Nanobody substitutions against a STAS domain protein

The target was a STAS domain-containing protein from Actinomycetota. The site was a helix and the loop following it, bordered by a second helix and a strand.

Target sequence: MELIDHTAAAGTIRVDEQDGRTVVVLVGEVDAALRDEASATMARALISGDPVVVDTTHATFIDSSGIAFVLQLHLAAREAGIPVTLQDPHRVLRDVLEMIGMGDEFAAEPPLAVPEPA

Starting nanobody (VHH): DVQLVESGGGSVQAGGSLRLSCAASGKSISDYVMGWFRQAPGKEREGVAAGSAKFGVAYYADSVKGRFTVSLDNAENTVYLQMNSLKPEDTALYYCAAKTFGARGLFDVSAYAYWGQGTQVTVSS

Predicted starting complex, target first:
């Protein structure tokens, strides 16, 4: 018997533009409630043209809507020639991607640290 | 290729307003990120604002936030820059520019492949 904790904090998706990169930060519970933030993030990343880092360090849960957002961002960025890397130290995304047969979509290892700004 | 022609520049007193236009031809503005840049005498060209008709968004340099507004009109294939609360430091030659989405840098001059001739804005104190 398993208890489901429904008191998890609300999530957010935000964009940090730094050092010529677009860092898409997923925080807390990432689900369909963040649809507007996801759309704004997609637009910002694509018009910026800078390399994208998807950072899940502070995400506690990502459902199918959140996974779809990350995959859609990846595909749209690839079409535009924008590199995307994944910083997923707790494997919140990586484990799910591997389970559904998409573990190779992010071929490059995530960055270990953010370089010092110039 | 897209061709860009700016208009609407002029002289105003500090606190005044101007509206710049950028008429595009050859290609739709929705195919590009459309930018506004400016160059004051003796200074490097700097980004002022950029937007996408495709996504319905615009972004601004900190020095103009709250005072300048970009709008993009797909039907007229035209980009506008509404400049309010103008200051003498806004005096510059203003350029319209376009870049592809994959070109790196929202406000990086080198990312923008297509440029208008510029329109002069002069703000007197």
């Amino acid at each position: 018997m398993e208890l489901i904790d429904h008191t998890a904090a609300a999530g957010t998706i935000r964009v940090d533009e730094q050092d010529g990169r677009t860092v898409v930060v997923l925080v807390g519970e990432v689900d369909a409630a963040l649809r507007d933030e996801a759309s704004a993030t997609m637009a910002r990343a694509l018009i910026s043209g800078d390399p994208v880092v998807v950072d899940t360090t502070h995400a506690t849960f990502i459902d199918s809507s959140g996974i779809a957002f990350v995959l859609q961002l990846h595909l749209a960025a690839r079409e535009a020639g924008i590199p995307v890397t994944l910083q997923d130290p707790h494997r919140v995304l990586r484990d799910v991607l591997e389970m559904i047969g998409m573990g190779d979509e992010f071929a490059a290892e995530p960055p270990l640290a953010v370089p010092e700004p110039a | 290729d897209v061709q860009l022609v700016e208009s609407g520049g002029g002289s105003v007193q500090a606190g005044g307003s101007l509206r710049l236009s950028c008429a595009a031809s050859g290609k739709s503005i929705s195919d590009y990120v459309m930018g506004w840049f400016r160059q004051a005498p003796g200074k490097e060209r700097e980004g002022v604002a950029a937007g996408s008709a495709k996504f319905g968004v615009a972004y601004y340099a900190d020095s103009v936030k709250g005072r300048f507004t970009v709008s993009l009109d797909n039907a007229e294939n035209t980009v506008y820059l509404q400049m309010n609360s103008l200051k003498p430091e806004d005096t510059a030659l203003y350029y319209c520019a376009a870049k592809t989405f994959g070109a790196r840098g929202l406000f990086d001059v080198s990312a923008y492949a297509y440029w208008g001739q510029g329109t002069q804005v002069t703000v007197s104190s």

Structures and the effects of each sequence change were inferred computationally, and none was measured. Numbering is sequential along each chain and follows no antibody scheme.

In the starting design, the first lead, binder Val33 (CDR1), Phe55 and Tyr59 (CDR2), and Phe101 and Leu106 (CDR3) surrounded target Ile47. Binder Lys99 hydrogen-bonded to that residue's backbone, while binder Arg104 and Gly105 reached the target loop around Asp50.

Trial 1. The binder received R104G/L106V in CDR3, and the predicted outcome was a large decline in binding. Arg104 had formed a salt bridge with target Asp50 and a hydrogen bond to the backbone of target Gly20, while Leu106 had rested on target Ile47. Glycine removed the charge and valine shortened the hydrophobic side chain, but without a reliable pose neither could be blamed.

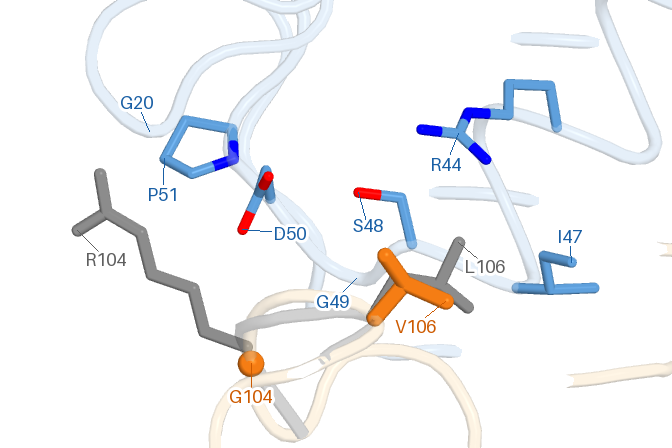
R104G/L106V overlaid on the lead's pose, with old side chains gray, new ones orange and target residues, including Ile47 and Asp50, blue. Throughout, dashed lines are the polar contacts of just the one model drawn; some don't hold up in repeat predictions, and the text doesn't count them.

Trial 2. Versus the current lead, Y59A/F101V was predicted to bind worse. Ala59 still touched target Arg44 but no longer reached Ile47, and Val101 shifted from target Ile47 to Leu46. Binder Leu106 gained packing and a backbone hydrogen bond with target Ser48, apparently too little to offset the loss of the aromatic rings.

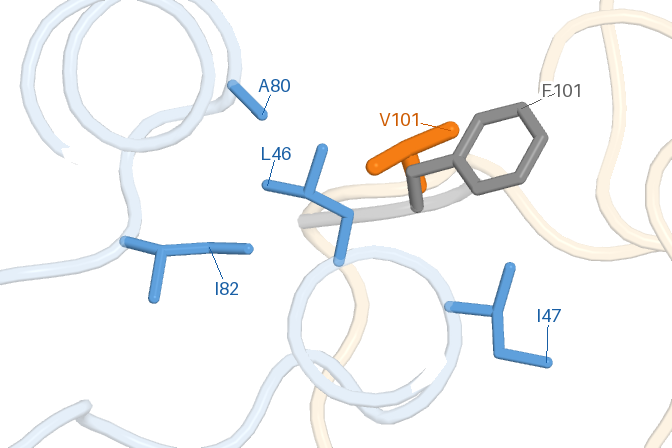
F101V with target Leu46, Ile47, Ala80 and Ile82.

Trial 3. The modelled effect of Y59R/R104F on target engagement was a sharp reduction. No dependable complex emerged. Arginine at 59 may have been repelled by target Arg44, against which the tyrosine had lain, and phenylalanine at 104 could not pair with target Asp50.

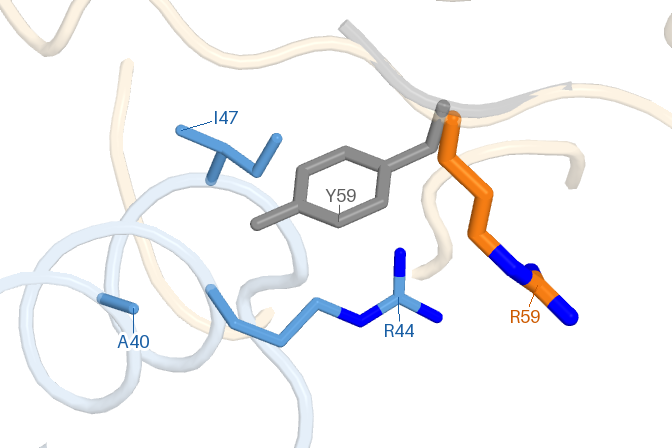
Y59R overlaid on the lead's pose, with target Ala40, Arg44 and Ile47.

Trial 4. The next change was Y59R/L106W, and predicted binding declined. Both original residues had touched target Ile47, and the variant's placement was uncertain. Besides the possible charge repulsion at 59, tryptophan may have been too bulky for the leucine's space.

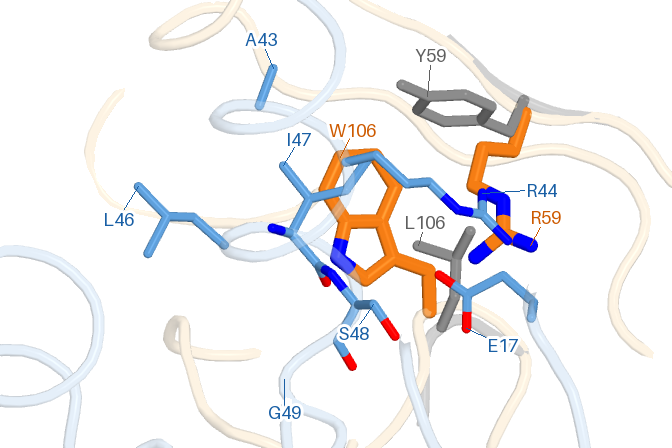
Y59R/L106W overlaid on the lead's pose, with target Arg44, Ile47 and Ser48.

Trial 5. Against the current lead, Y59E/G105L was expected to bind far worse. Glutamate could in principle pair with target Arg44, but no trustworthy pose formed. Gly105 had hydrogen-bonded through its backbone to target Ser48 and Asp50, a close approach that leucine might obstruct.

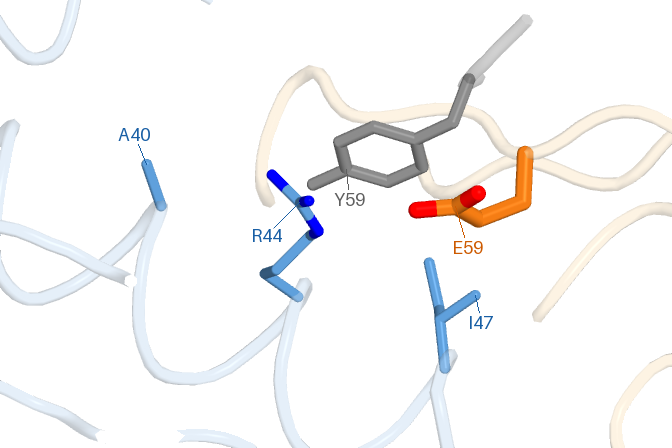
Y59E with target Ala40, Arg44 and Ile47.

Trial 6. With Y59D/R104N, computed engagement fell steeply. These short polar residues could offer neither the tyrosine's broad surface against target Arg44 and Ile47 nor the arginine's charge near target Asp50. The pose was too uncertain to show which mattered.

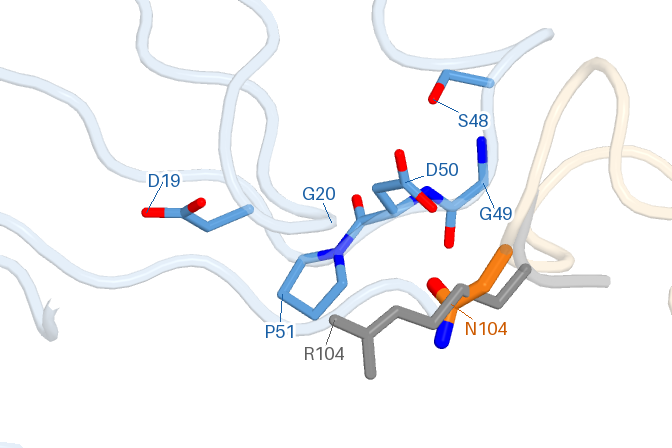
R104N overlaid on the lead's pose, with target Gly20, Asp50 and Pro51.

Trial 7. F55G/Y59N was introduced in CDR2, and the predicted result was a large loss of binding, with no settled pose. Phe55 had covered target Ala43, Leu46 and Ile47. Removing its ring along with that of Tyr59 probably left this nonpolar helix face poorly covered.

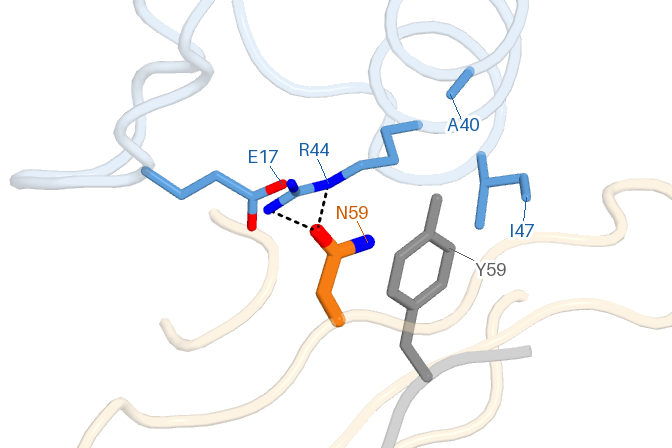
Y59N with target Ala40, Arg44 and Ile47.

Trial 8. Relative to the current lead, G102Y/L106N was predicted to bind much more weakly and could not be placed reliably. Gly102 had only grazed target Gly49, Ala80 and Ile82, where a tyrosine might not fit. Asparagine at 106 also replaced a hydrophobic partner of target Ile47 with a polar one.

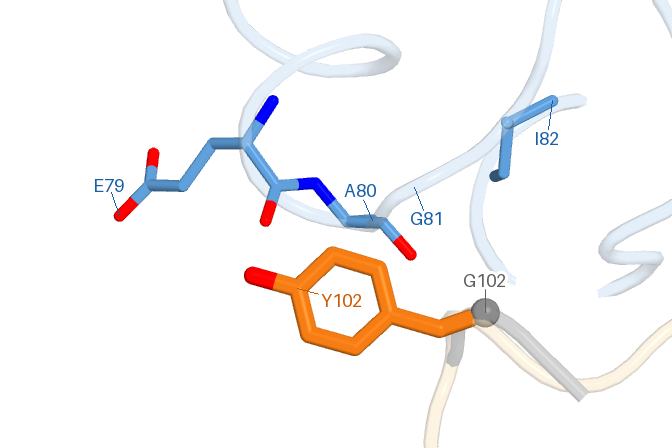
G102Y overlaid on the lead's pose, with target Glu79, Ala80 and Ile82.

Trial 9. The effect of V57I/Y59F was a reduction in modelled engagement. Val57 had sat against target Ala43, and isoleucine added a methyl group there, while phenylalanine kept the ring at 59 without its hydroxyl. Even these conservative substitutions left the pose uncertain, and the earlier contacts did not explain why.

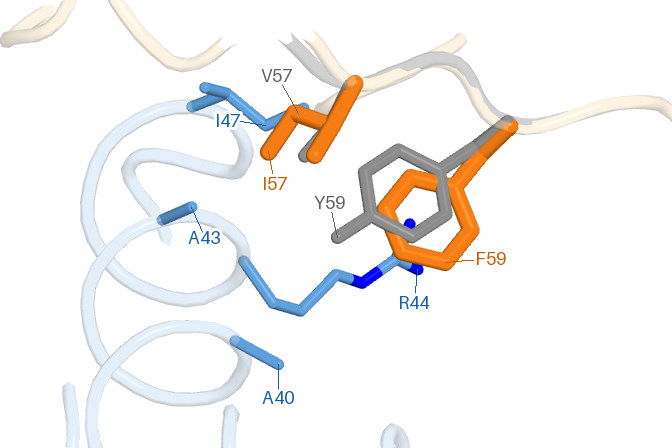
V57I/Y59F overlaid on the lead's pose, with target Ala43, Arg44 and Ile47.

Trial 10. The binder was given F55N/G105E, and predicted binding dropped sharply, with no credible pose. Asparagine was probably a poor replacement for a ring against target Leu46 and Ile47. Glutamate at 105 may also have crowded the backbone contacts and brought a like charge near target Asp50.

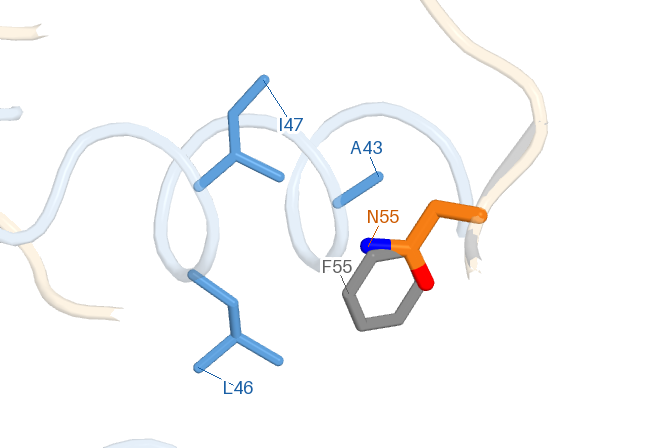
F55N with target Ala43, Leu46 and Ile47.

Trial 11. Versus the current lead, F101Y/A103G was expected to bind far worse. Phe101 had leaned on target Ile47, and Ala103 had brushed target Ser48 and Gly49. An added hydroxyl in nonpolar surroundings or a looser CDR3 could have been responsible, but the pose was too doubtful to say.

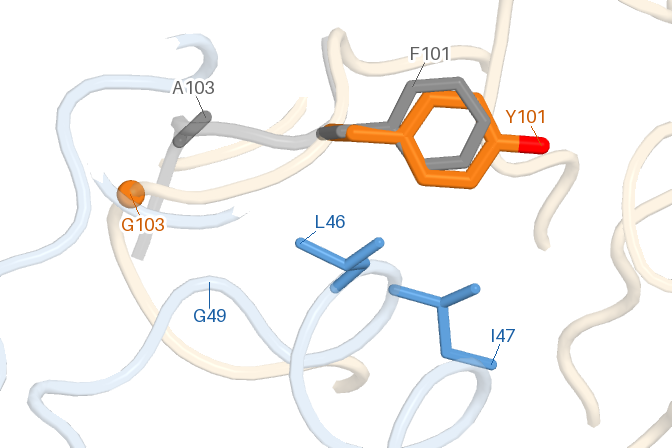
F101Y/A103G overlaid on the lead's pose, with target Leu46, Ile47 and Gly49.

Trial 12. With V33P/L106V, modelled engagement improved, and this variant became the current lead. Pro33 touched target Ile47 more lightly than valine had, while Val106 met target Arg44 and Ser48 as well as Ile47. Binder Ala50 gained contact with target Ile47, and Phe55 with target Glu79 and Ala80. Binder Tyr59 and Phe101 left target Ile47, and Arg104 lost its bond to target Gly20. The compact residues seemed to let the binder reseat, although their contributions could not be separated.

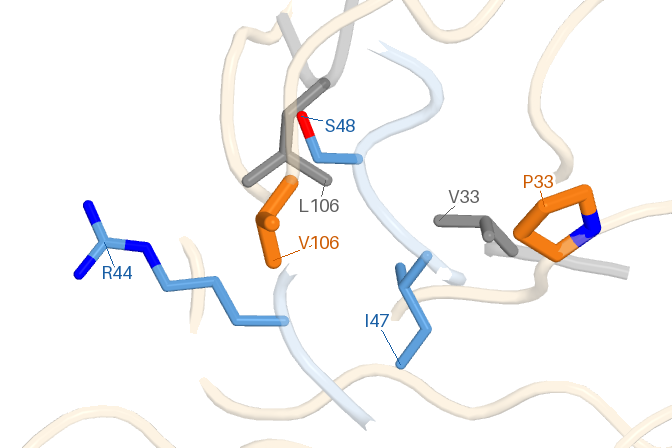
V33P/L106V with target Arg44, Ile47 and Ser48.

Trial 13. The next substitutions were F55Y/Y59W, for which the prediction was a large decline. Phe55 had lain against target Leu46, Ala76, Glu79 and Ala80, and Tyr59 against target Arg44. Both positions stayed aromatic but grew, and no reliable pose remained, possibly because of crowding.

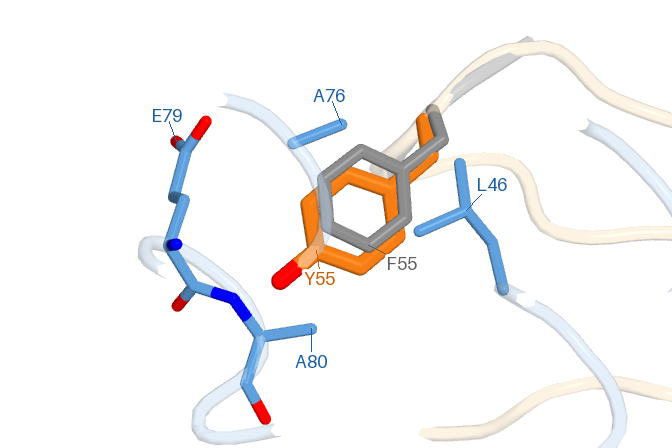
F55Y overlaid on the lead's pose, with target Leu46, Ala76, Glu79 and Ala80.

Trial 14. Against the current lead, A58T/R104G was predicted to bind far better, and both substitutions were carried forward. Thr58, like alanine, only skimmed target Ala43 and Ile47. Arg104 had lain along target Gly49, Asp50 and Pro51, whereas Gly104 hydrogen-bonded through its backbone to target Ser48 and Asp50, suggesting a closer fit between the loops. Binder Tyr59 gained a hydrogen bond to target Arg44, Pro33 settled on target Ile47, and Phe101 met target Gly49. Contacts of Phe55 with target Glu79 and Val106 with target Ser48 were lost. R104G and L106V had fared badly together in trial 1, so their value apparently depended on Pro33, Thr58 or both.

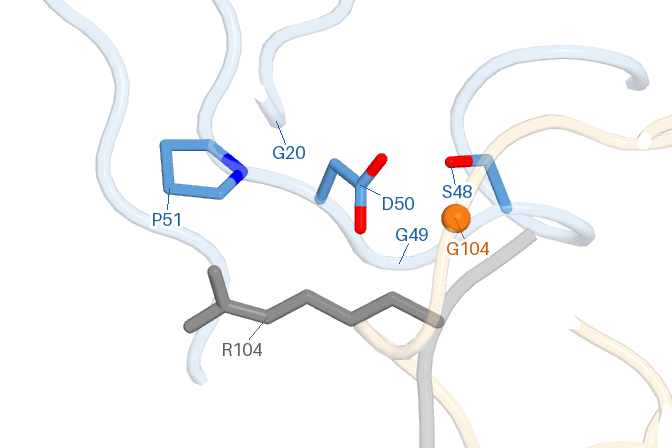
R104G with target Ser48, Gly49, Asp50 and Pro51.

Trial 15. The computed effect of F55Y/F101M was improved engagement, making this the current lead. Tyr55 kept the ring's contacts with target Leu46 and Ala80. Met101 retained target Gly49 and also reached Leu46 and Ile82, plausibly because its flexible chain fitted between them. The new contacts pointed to methionine, though it was not tested alone. The tolerance of Tyr55 here suggested that Trp59 had been the difficulty in trial 13, albeit in a different background.

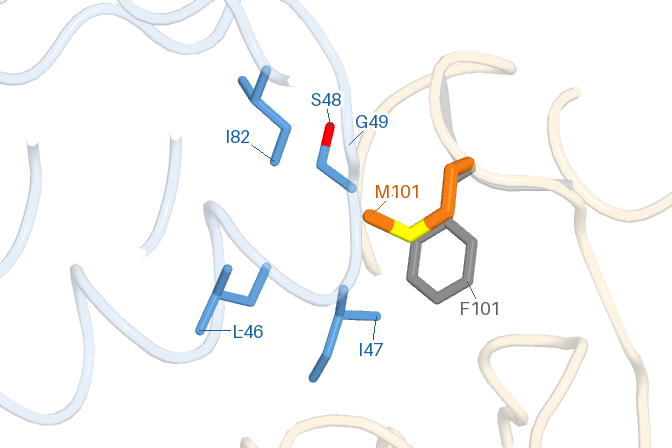
F101M with target Leu46, Gly49 and Ile82.

Trial 16. The binder received P33I/G51P, and predicted binding fell steeply, so the current lead was kept. Pro33 had rested on target Ile47, with Gly51 just within reach of it. Isoleucine may have crowded that spot, or proline may have distorted the base of CDR2, but no dependable pose distinguished these explanations.

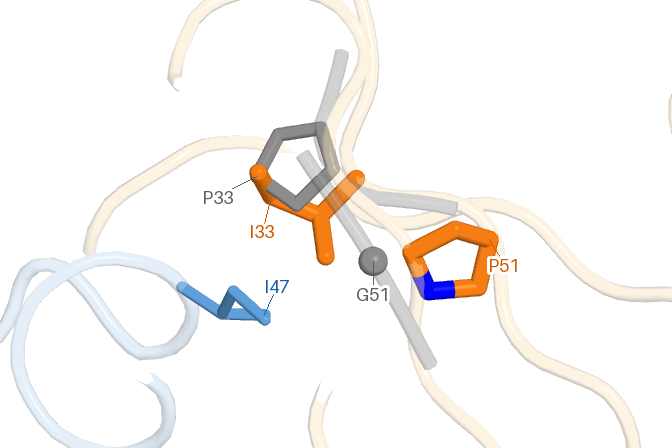
P33I/G51P overlaid on the lead's pose, with target Ile47.

The best design came from trial 15 and carried V33P/F55Y/A58T/F101M/R104G/L106V. It had a confidently modelled interface and was predicted to bind far better than the start.

Final sequence: DVQLVESGGGSVQAGGSLRLSCAASGKSISDYPMGWFRQAPGKEREGVAAGSAKYGVTYYADSVKGRFTVSLDNAENTVYLQMNSLKPEDTALYYCAAKTMGAGGVFDVSAYAYWGQGTQVTVSS

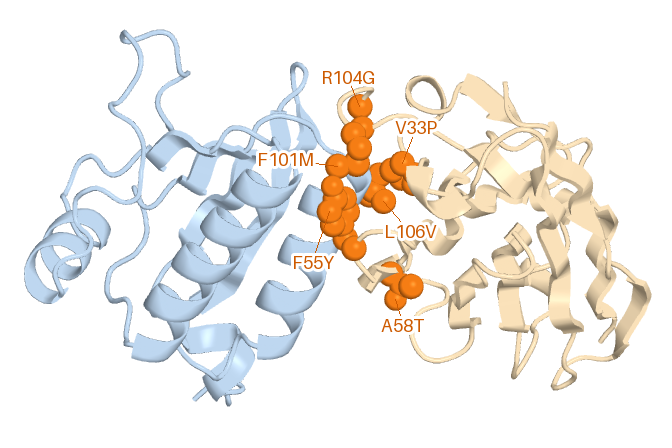
The final complex, with the target pale blue, the binder pale orange and side chains that differ from the start as orange spheres.

For this target, the predictions favored compact nonpolar side chains around target Ile47, supplied by binder Pro33, Ala50, Val57 and Val106. Beside them, target Leu46 suited an aromatic ring at binder position 55, which also covered target Ala80, and a flexible hydrophobic chain at 101, which reached target Ile82. Tyrosine was preferred at 59, where it packed against target Ala40 and Arg44 and hydrogen-bonded to the latter. Every variant replacing it ranked lower, though each carried a second substitution.

The favored polar contacts relied largely on backbone atoms. Binder Lys99 bonded to the backbone of target Ile47 and Ser48, while the binder's own backbone met target Ser48 at Gly102, target Ser48 and Asp50 at Gly104, and target Glu17 at Val106. The starting salt bridge to target Asp50 was dispensable in the final background. The predictions disfavored variants with side chains added at binder glycines 51, 102 or 105, a small residue at 55, or a bulky or polar one at 106. Because all substitutions were tested in pairs, these preferences were inferences that could shift with the surrounding sequence.